Designing an antibody Fv against a bacterial MoaD/ThiS family protein

The target is a bacterial MoaD/ThiS family protein: MKVNFYATYRPIVGGKTIDFDVDHGLTVHQLVEAIIARFPAMRREMLDEHGQIYSHVHIFVNGRDACYLDHGMETVIQAEDTLNIFPPVGGG

The starting Fv, with heavy (HC) and light (LC) chains each numbered sequentially: VH: QVQLVQSGAEVKKPGASVKVSCKAFGYTFTDYFMHWVRQAPGQGLEWVGWIDFDDGDTRYAQKFQGRVTMTRDTSISTAYMELSRLRSDDTAVYYCARDDYGDGFSSFSWGQGTMVTVSS VL: DIQMTQSPSSVSASVGDRVTIACQASQYIGYYLNWYQQRPGKAPQLLIYKATNLQSGVPSRFSGSGSGTDFTLTINSLQPEDFATYYCQQFNIDSSTFGGGTKLEIK

The predicted pose of the binder on its target:
């Protein structure tokens, strides 16, 4: 499963596109856990103290923000889905 | 505050190519998309595509696929759009527009526009 | 590509009137929709981003509403400087599309 990272996430994961050895059928939340398992520094970027994905982290599943999909972060990722993950914009 | 300055007006014959530049002044991080948008005289806005200024990745509107090439030079903070095999209906003002990504699909700074005239 | 249907294509109104402009997406786009104002001979200027958020410096008489596929720009108490052309724009990672525009003219 390929995941694209942007802006300040790129130096943490070491590039734009990272291939995760996970099958399709994960939820968005489960993908975030897999990302953190491989890149521990991503935890403070993506999850609050309670393990919930920050609302300012934008996870696009096939071009649509997961928070607006019917199942939100429990959306199941399909084999052909594109994944793009953006950090928050600095406060302004 | 980012200021975008585009290259000057161009007059081209059908079949030629044009390359428009867009230079960013001021705050110059590379974490943005540079969009290109055109407007034919008396017509609406038409999205041409974007380039990811950080890594050079591109997306083009289907109408322009195969005729447009977007590039950038990070050392001089400049994006380029080249349109080939010009025809009279490519006559338009071409705008660059900077989109700082993250939550920033919402922040656009626009260039002044570049008039491209295609006439025999 | 996602198509954006903007209506009406033109509207005549008087200073002080309330005007509503609609934009409809061919697919679900969430709130990833912007509104722009364009005066003749000028580059577009962002009014509303992410469907409902006023850009800095935009007067509060402008407001945006909607999500998903149906969006509305409202201008309350029109001022002389509001007579311009208005565009909606959807965008996501893969593409962007503008509506056809709405020309707002003085009656």
């Amino acid at each position: 499963m390929k995941v694209n990272f942007y802006a300040t996430y790129r130096p943490i994961v070491g590039g734009k596109t990272i291939d995760f050895d996970v099958d399709h059928g994960l939820t968005v939340h489960q993908l975030v856990e897999a990302i953190i398992a491989r890149f521990p520094a991503m935890r403070r970027e993506m999850l609050d103290e309670h393990g919930q994905i920050y609302s300012h982290v934008h996870i696009f599943v096939n071009g649509r923000d997961a928070c607006y999909l019917d199942h939100g972060m429990e959306t199941v990722i399909q084999a052909e889905d594109t994944l793009n993950i953006f950090p928050p914009v600095g406060g302004g | 505050q980012v200021q975008l300055v585009q290259s000057g007006a161009e007059v081209k014959k059908p079949g030629a190519s044009v390359k428009v530049s867009c230079k960013a002044f001021g705050y110059t991080f590379t974490d943005y998309f540079m969009h290109w948008v055109r407007q034919a005289p008396g017509q609406g806005l038409e999205w041409v595509g974007w380039i990811d200024f950080d890594d050079g990745d591109t997306r083009y509107a289907q109408k322009f696929q195969g005729r447009v090439t977007m590039t950038r030079d990070t050392s001089i903070s400049t994006a380029y759009m080249e349109l080939s095999r010009l025809r009279s209906d490519d006559t338009a003002v071409y705008y660059c527009a900077r989109d700082d990504y993250g939550d920033g699909f919402s922040s656009f700074s626009w260039g002044q526009g570049t008039m491209v005239t295609v006439s025999s | 590509d996602i198509q954006m249907t903007q209506s009406p294509s033109s509207v005549s109104a008087s200073v002080g009137d309330r005007v509503t402009i609609a934009c409809q997406a061919s697919q679900y786009i969430g709130y990833y929709l912007n509104w722009y104002q364009q005066r003749p001979g000028k580059a577009p200027q962002l009014l509303i981003y992410k469907a409902t958020n006023l850009q800095s410096g935009v007067p509060s008489r402008f407001s945006g509403s909607g999500s998903g596929t149906d969006f509305t720009l409202t201008i309350n108490s029109l001022q002389p400087e509001d007579f311009a052309t208005y565009y909606c724009q959807q965008f996501n990672i893969d593409s962007s599309t503008f509506g056809g525009g709405t020309k707002l003219e003085i009656k």

All structures and binding outcomes here are computed predictions, not laboratory measurements.

Mutant 1. What does HC Y101M do to the starting design, our first reference? Prediction: a much poorer predicted binder. HC Tyr101 rests against target Tyr6, Ala7 and Phe86; with methionine, the Fv cannot be placed reliably.

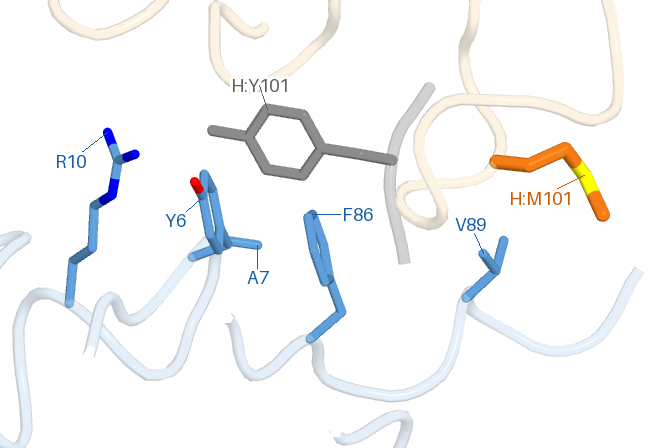
HC Y101M overlaid on the reference pose near target Tyr6, Ala7 and Phe86, with the old side chain gray, the new orange and the target blue. Dashes in these pictures mark polar contacts in a single prediction; a bond that most other predictions lack is treated as absent in the text.

Mutant 2. What about HC Y101M + LC Y32G? Prediction: predicted affinity is essentially unchanged, and the reference stays. Methionine meets target Val89, while glycine gives up LC Tyr32's contacts with target Phe60 and Asp65. The Fv shifts, bringing LC Ile29 and Phe91 to target Arg64, and LC Lys50 to target Asp65. Glycine thus offsets methionine's cost, perhaps by permitting this shift.

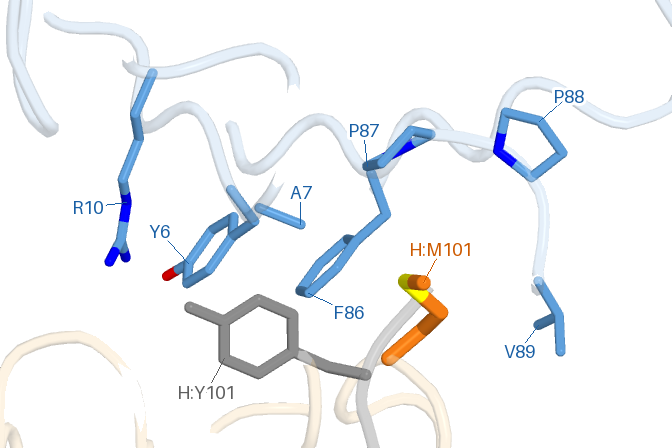
HC Y101M near target Tyr6, Phe86 and Val89.

Mutant 3. How does HC F105H + LC Y32N fare? Prediction: predicted affinity decreases sharply. Both original rings touch target Phe60, and HC Phe105 also meets target Phe86. Polar replacements may suit this hydrophobic patch poorly, though no dependable pose emerges.

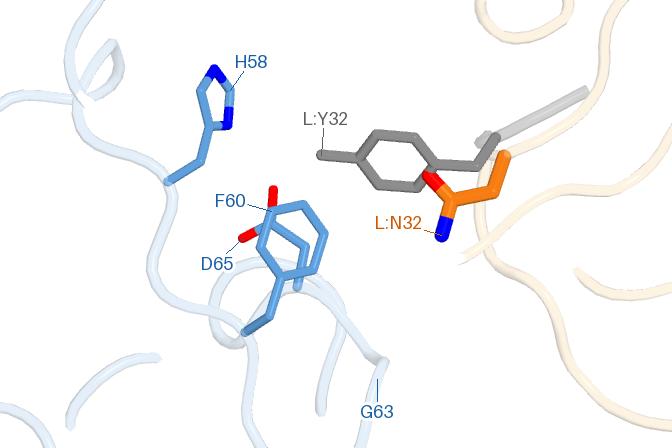
LC Y32N overlaid on the reference pose near target Phe60 and Asp65.

Mutant 4. What follows from HC D55Y + LC Y28F? Prediction: a far poorer predicted binder, with uncertain placement. The swaps remove a charge that pairs with target Arg10 and Lys16, and a hydroxyl that bonds to target Tyr68's backbone. Either loss could matter.

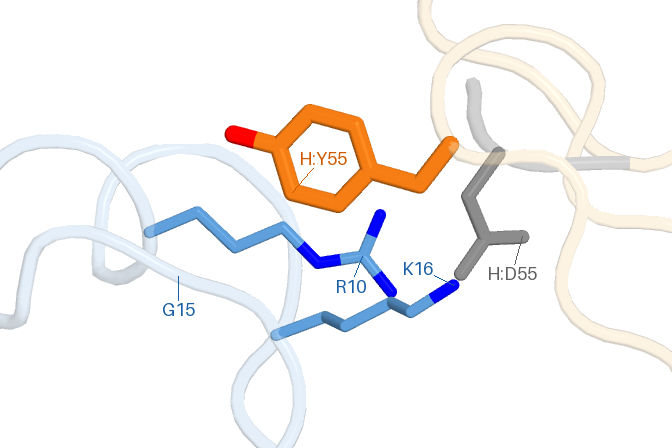
HC D55Y near target Arg10 and Lys16.

Mutant 5. And HC D52Y alone? Prediction: predicted affinity decreases steeply. HC Asp52 forms a salt bridge with target Arg10. Lost charge or added bulk may be responsible, but the new pose is too uncertain to tell.

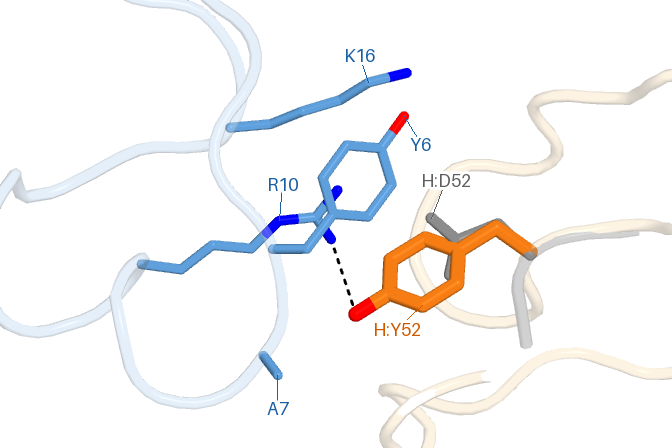
HC D52Y near target Ala7 and Arg10.

Mutant 6. What happens with HC F33I + HC Y101V? Prediction: the mutant is a poorer predicted binder, without a clear pose. Both original rings lie against target Tyr6 and Phe86, which smaller, branched side chains may cover less well.

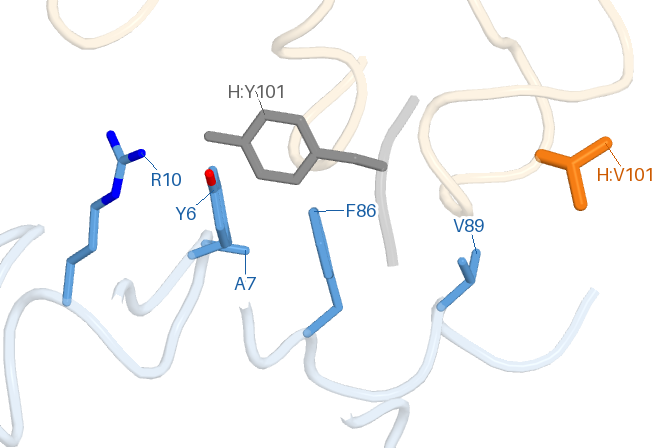
HC Y101V overlaid on the reference pose near target Tyr6 and Phe86.

Mutant 7. Where does HC D52W + HC Y101S lead? Prediction: to a large decrease in predicted affinity. The acid facing target Arg10 and a ring facing target Tyr6, Ala7 and Phe86 disappear together, and no convincing arrangement remains.

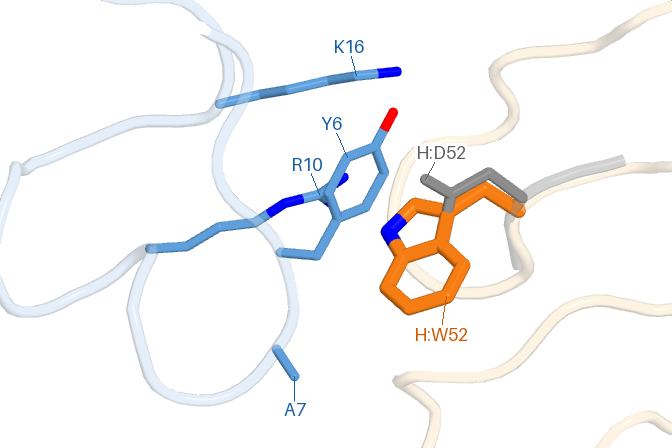
HC D52W overlaid on the reference pose near target Tyr6 and Arg10.

Mutant 8. How about HC D31F + LC Y31E? Prediction: predicted affinity decreases. In the reference, HC Asp31 touches target Ala7 and LC Tyr31 lies against target Tyr68. Losing that ring pairing may hurt, but the mutant's placement is unreliable.

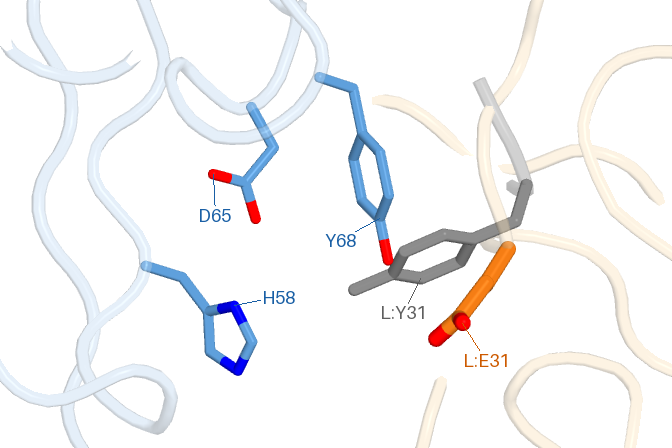
LC Y31E near target Asp65 and Tyr68.

Mutant 9. What comes of HC D55Q + HC D103Y? Prediction: a poorer predicted binder. HC Asp55 pairs with target Arg10 and Lys16, and HC Asp103 hydrogen-bonds to target His58. Both acids go and the pose is unresolved, so neither can be singled out.

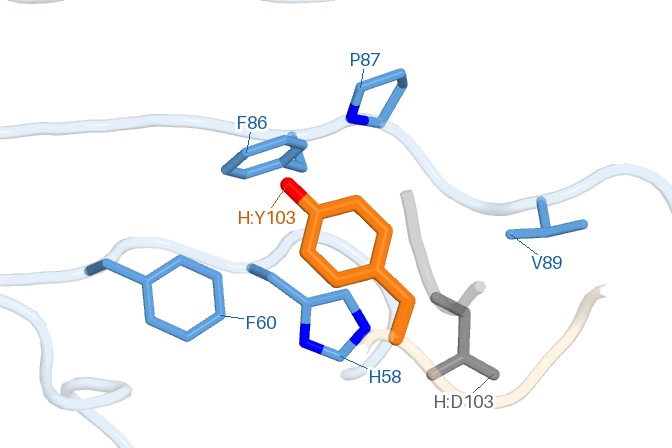
HC D103Y overlaid on the reference pose near target His58 and Phe60.

Mutant 10. What does HC D31Y + HC S106V bring? Prediction: a better predicted binder, which becomes the reference. HC Tyr31 keeps the contact with target Ala7, while HC position 106 has no lasting contact before or after. Elsewhere, LC Tyr32 gains target Tyr68 and LC Asn92 gains target Gly63. The benefit may be indirect, and could come from either swap.

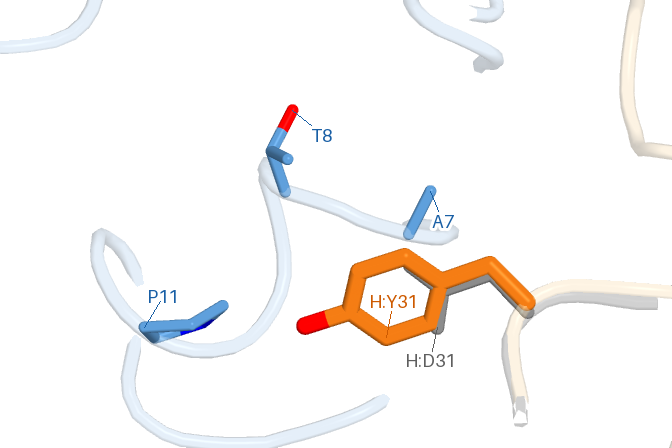
HC D31Y near target Ala7, Thr8 and Pro11.

Mutant 11. What does LC Y32G do by itself? Prediction: predicted affinity increases greatly, making this the reference. Tyrosine's hydrogen bonds to target His58 and Asp65 vanish along with its packing, and glycine only grazes target Arg64. However, the Fv shifts: HC Phe29 reaches target Gly90 and Gly91, and HC Tyr31 reaches target Val89. Some contacts lapse, including HC Asp52's bridge to target Arg10. Even a well-connected ring can apparently obstruct a more favorable pose.

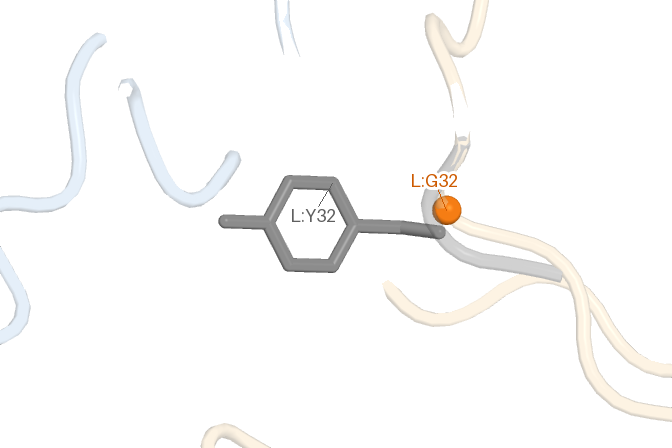
LC Y32G with the old binder overlaid on the new pose, and no target residue near enough to draw.

Mutant 12. How does HC Y31V + LC K50I compare? Prediction: it is a much poorer predicted binder. Valine retains target Ala7 but loses Val89; isoleucine retains target Tyr68 but cannot form lysine's salt bridge with target Asp65. Reach, charge or both probably matter.

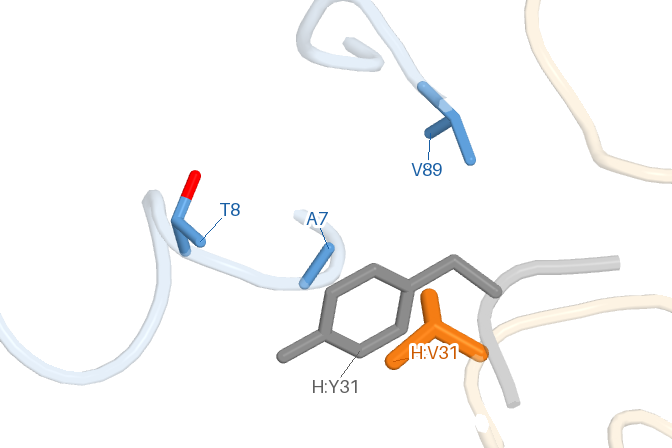
HC Y31V near target Ala7 and Val89.

Mutant 13. What of HC F33V + LC Y31L? Prediction: predicted affinity decreases markedly. Valine loses target Phe86, and leucine still touches target Tyr68 but without the backbone hydrogen bond. The pose moves and HC Phe29 leaves target Gly90 and Gly91, suggesting that one or both rings help orient the Fv.

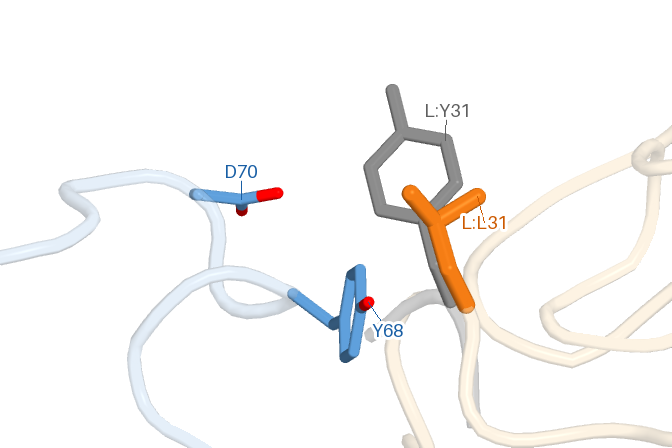
LC Y31L near target Tyr68 and Asp70.

Mutant 14. What results from HC D54W + LC N53R? Prediction: a far poorer predicted binder. Tryptophan trades a salt bridge with target Arg10 for packing against target Ala7 and Arg10. LC Arg53 turns a glancing contact with target Tyr68 into a hydrogen bond. The lost charge pair plausibly outweighs these additions.

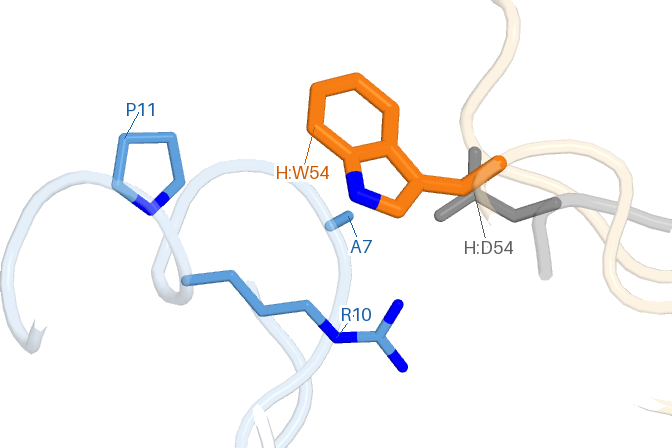
HC D54W near target Ala7, Arg10 and Pro11.

Mutant 15. What is the effect of LC I93Q? Prediction: predicted affinity decreases greatly. Glutamine adds a hydrogen bond to target Asn84 but loses isoleucine's packing and backbone bond with target Gly63. A polar side chain may also sit poorly beside target Phe86.

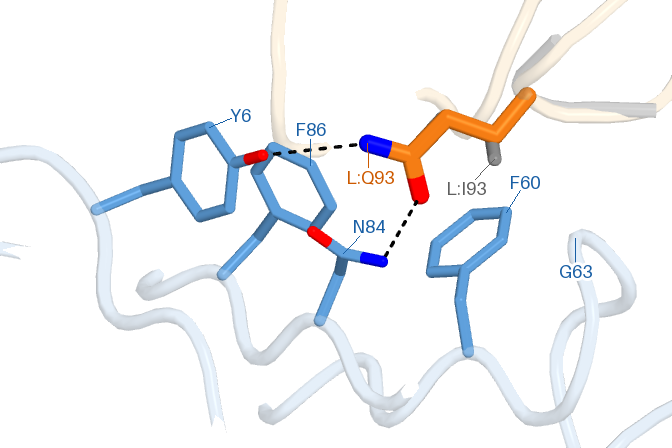
LC I93Q near target Gly63, Asn84 and Phe86.

Mutant 16. And LC I93H? Prediction: a poorer predicted binder. Histidine keeps the backbone bond to target Gly63, though not the packing there, and hydrogen-bonds to target Tyr6 and Asn84. Extra hydrogen bonds seem an inadequate substitute for hydrophobic fit.

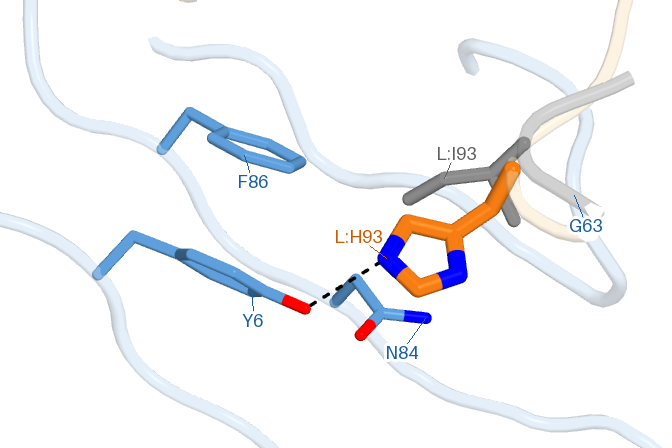
LC I93H near target Tyr6, Gly63 and Asn84.

Mutant 17. How does LC I93L + LC D94N turn out? Prediction: predicted affinity increases, and the mutant becomes the reference. Leucine preserves isoleucine's contacts and adds target Phe60. Asparagine merely brushes target Asn62, Gly63 and Thr82, where aspartate makes no consistent contact. Improved hydrophobic fit is plausible, though removing the charge may also contribute.

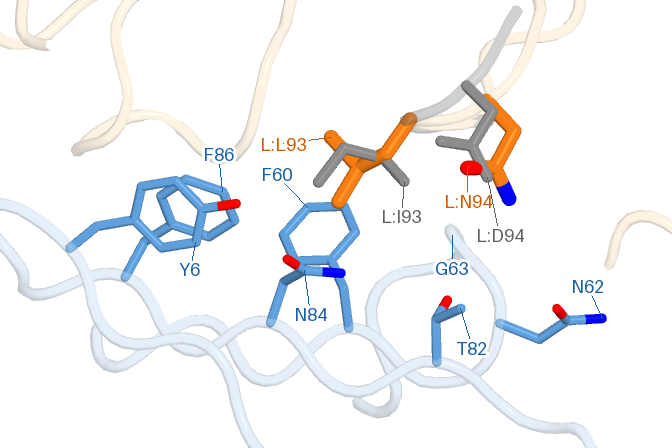
LC I93L + LC D94N near target Phe60, Asn62, Gly63 and Phe86.

Mutant 18. What happens with LC I29W + LC N92H? Prediction: predicted affinity decreases sharply. Tryptophan still touches target Arg64, but histidine does not, and LC Gln90 and Phe91 lose their hydrogen bonds to that arginine. LC Tyr28 also loses a bond to target Asp70. The larger side chains may crowd this network.

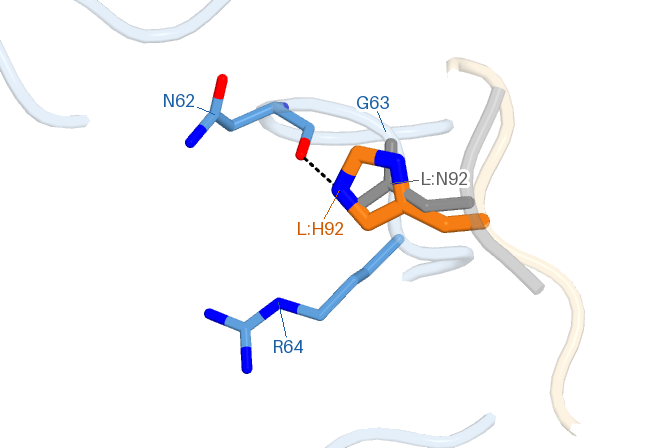
LC N92H near target Asn62, Gly63 and Arg64.

The best design is mutant 17, a far better predicted binder than the start, with a confidently modelled interface. It carries HC D31Y + HC S106V + LC Y32G + LC I93L + LC D94N: VH: QVQLVQSGAEVKKPGASVKVSCKAFGYTFTYYFMHWVRQAPGQGLEWVGWIDFDDGDTRYAQKFQGRVTMTRDTSISTAYMELSRLRSDDTAVYYCARDDYGDGFVSFSWGQGTMVTVSS VL: DIQMTQSPSSVSASVGDRVTIACQASQYIGYGLNWYQQRPGKAPQLLIYKATNLQSGVPSRFSGSGSGTDFTLTINSLQPEDFATYYCQQFNLNSSTFGGGTKLEIK

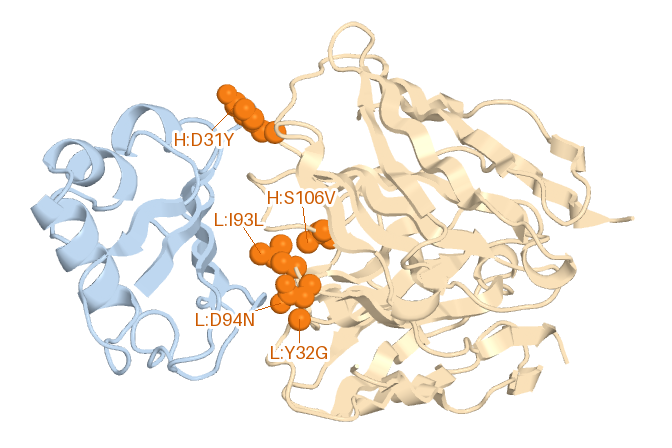
The final complex, with the target pale blue, the binder pale orange and side chains that differ from the start as orange spheres.

What, then, does this target want? The predictions favor hydrophobic cover over target Tyr6, Phe60 and Phe86, supplied by rings at HC 33, 101 and 105 and an aliphatic side chain such as leucine at LC 93. They favor acids at HC 54, 55 and 57 facing target Arg10 and Lys16, and LC Lys50 opposite target Asp65. HC Tyr31 spans target Ala7 and Val89, LC Tyr31 meets target Tyr68, and LC Ile29, Gln90, Phe91 and Asn92 surround target Arg64. Many of these preferences are inferred from modelled contacts or paired swaps.

The clearest single gain comes from glycine at LC 32, which appears to let the Fv settle differently. The predictions argue against polar side chains at LC 93, bulky aromatics replacing the HC acids near target Arg10, smaller replacements for the rings that remain in contact, and added bulk around target Arg64.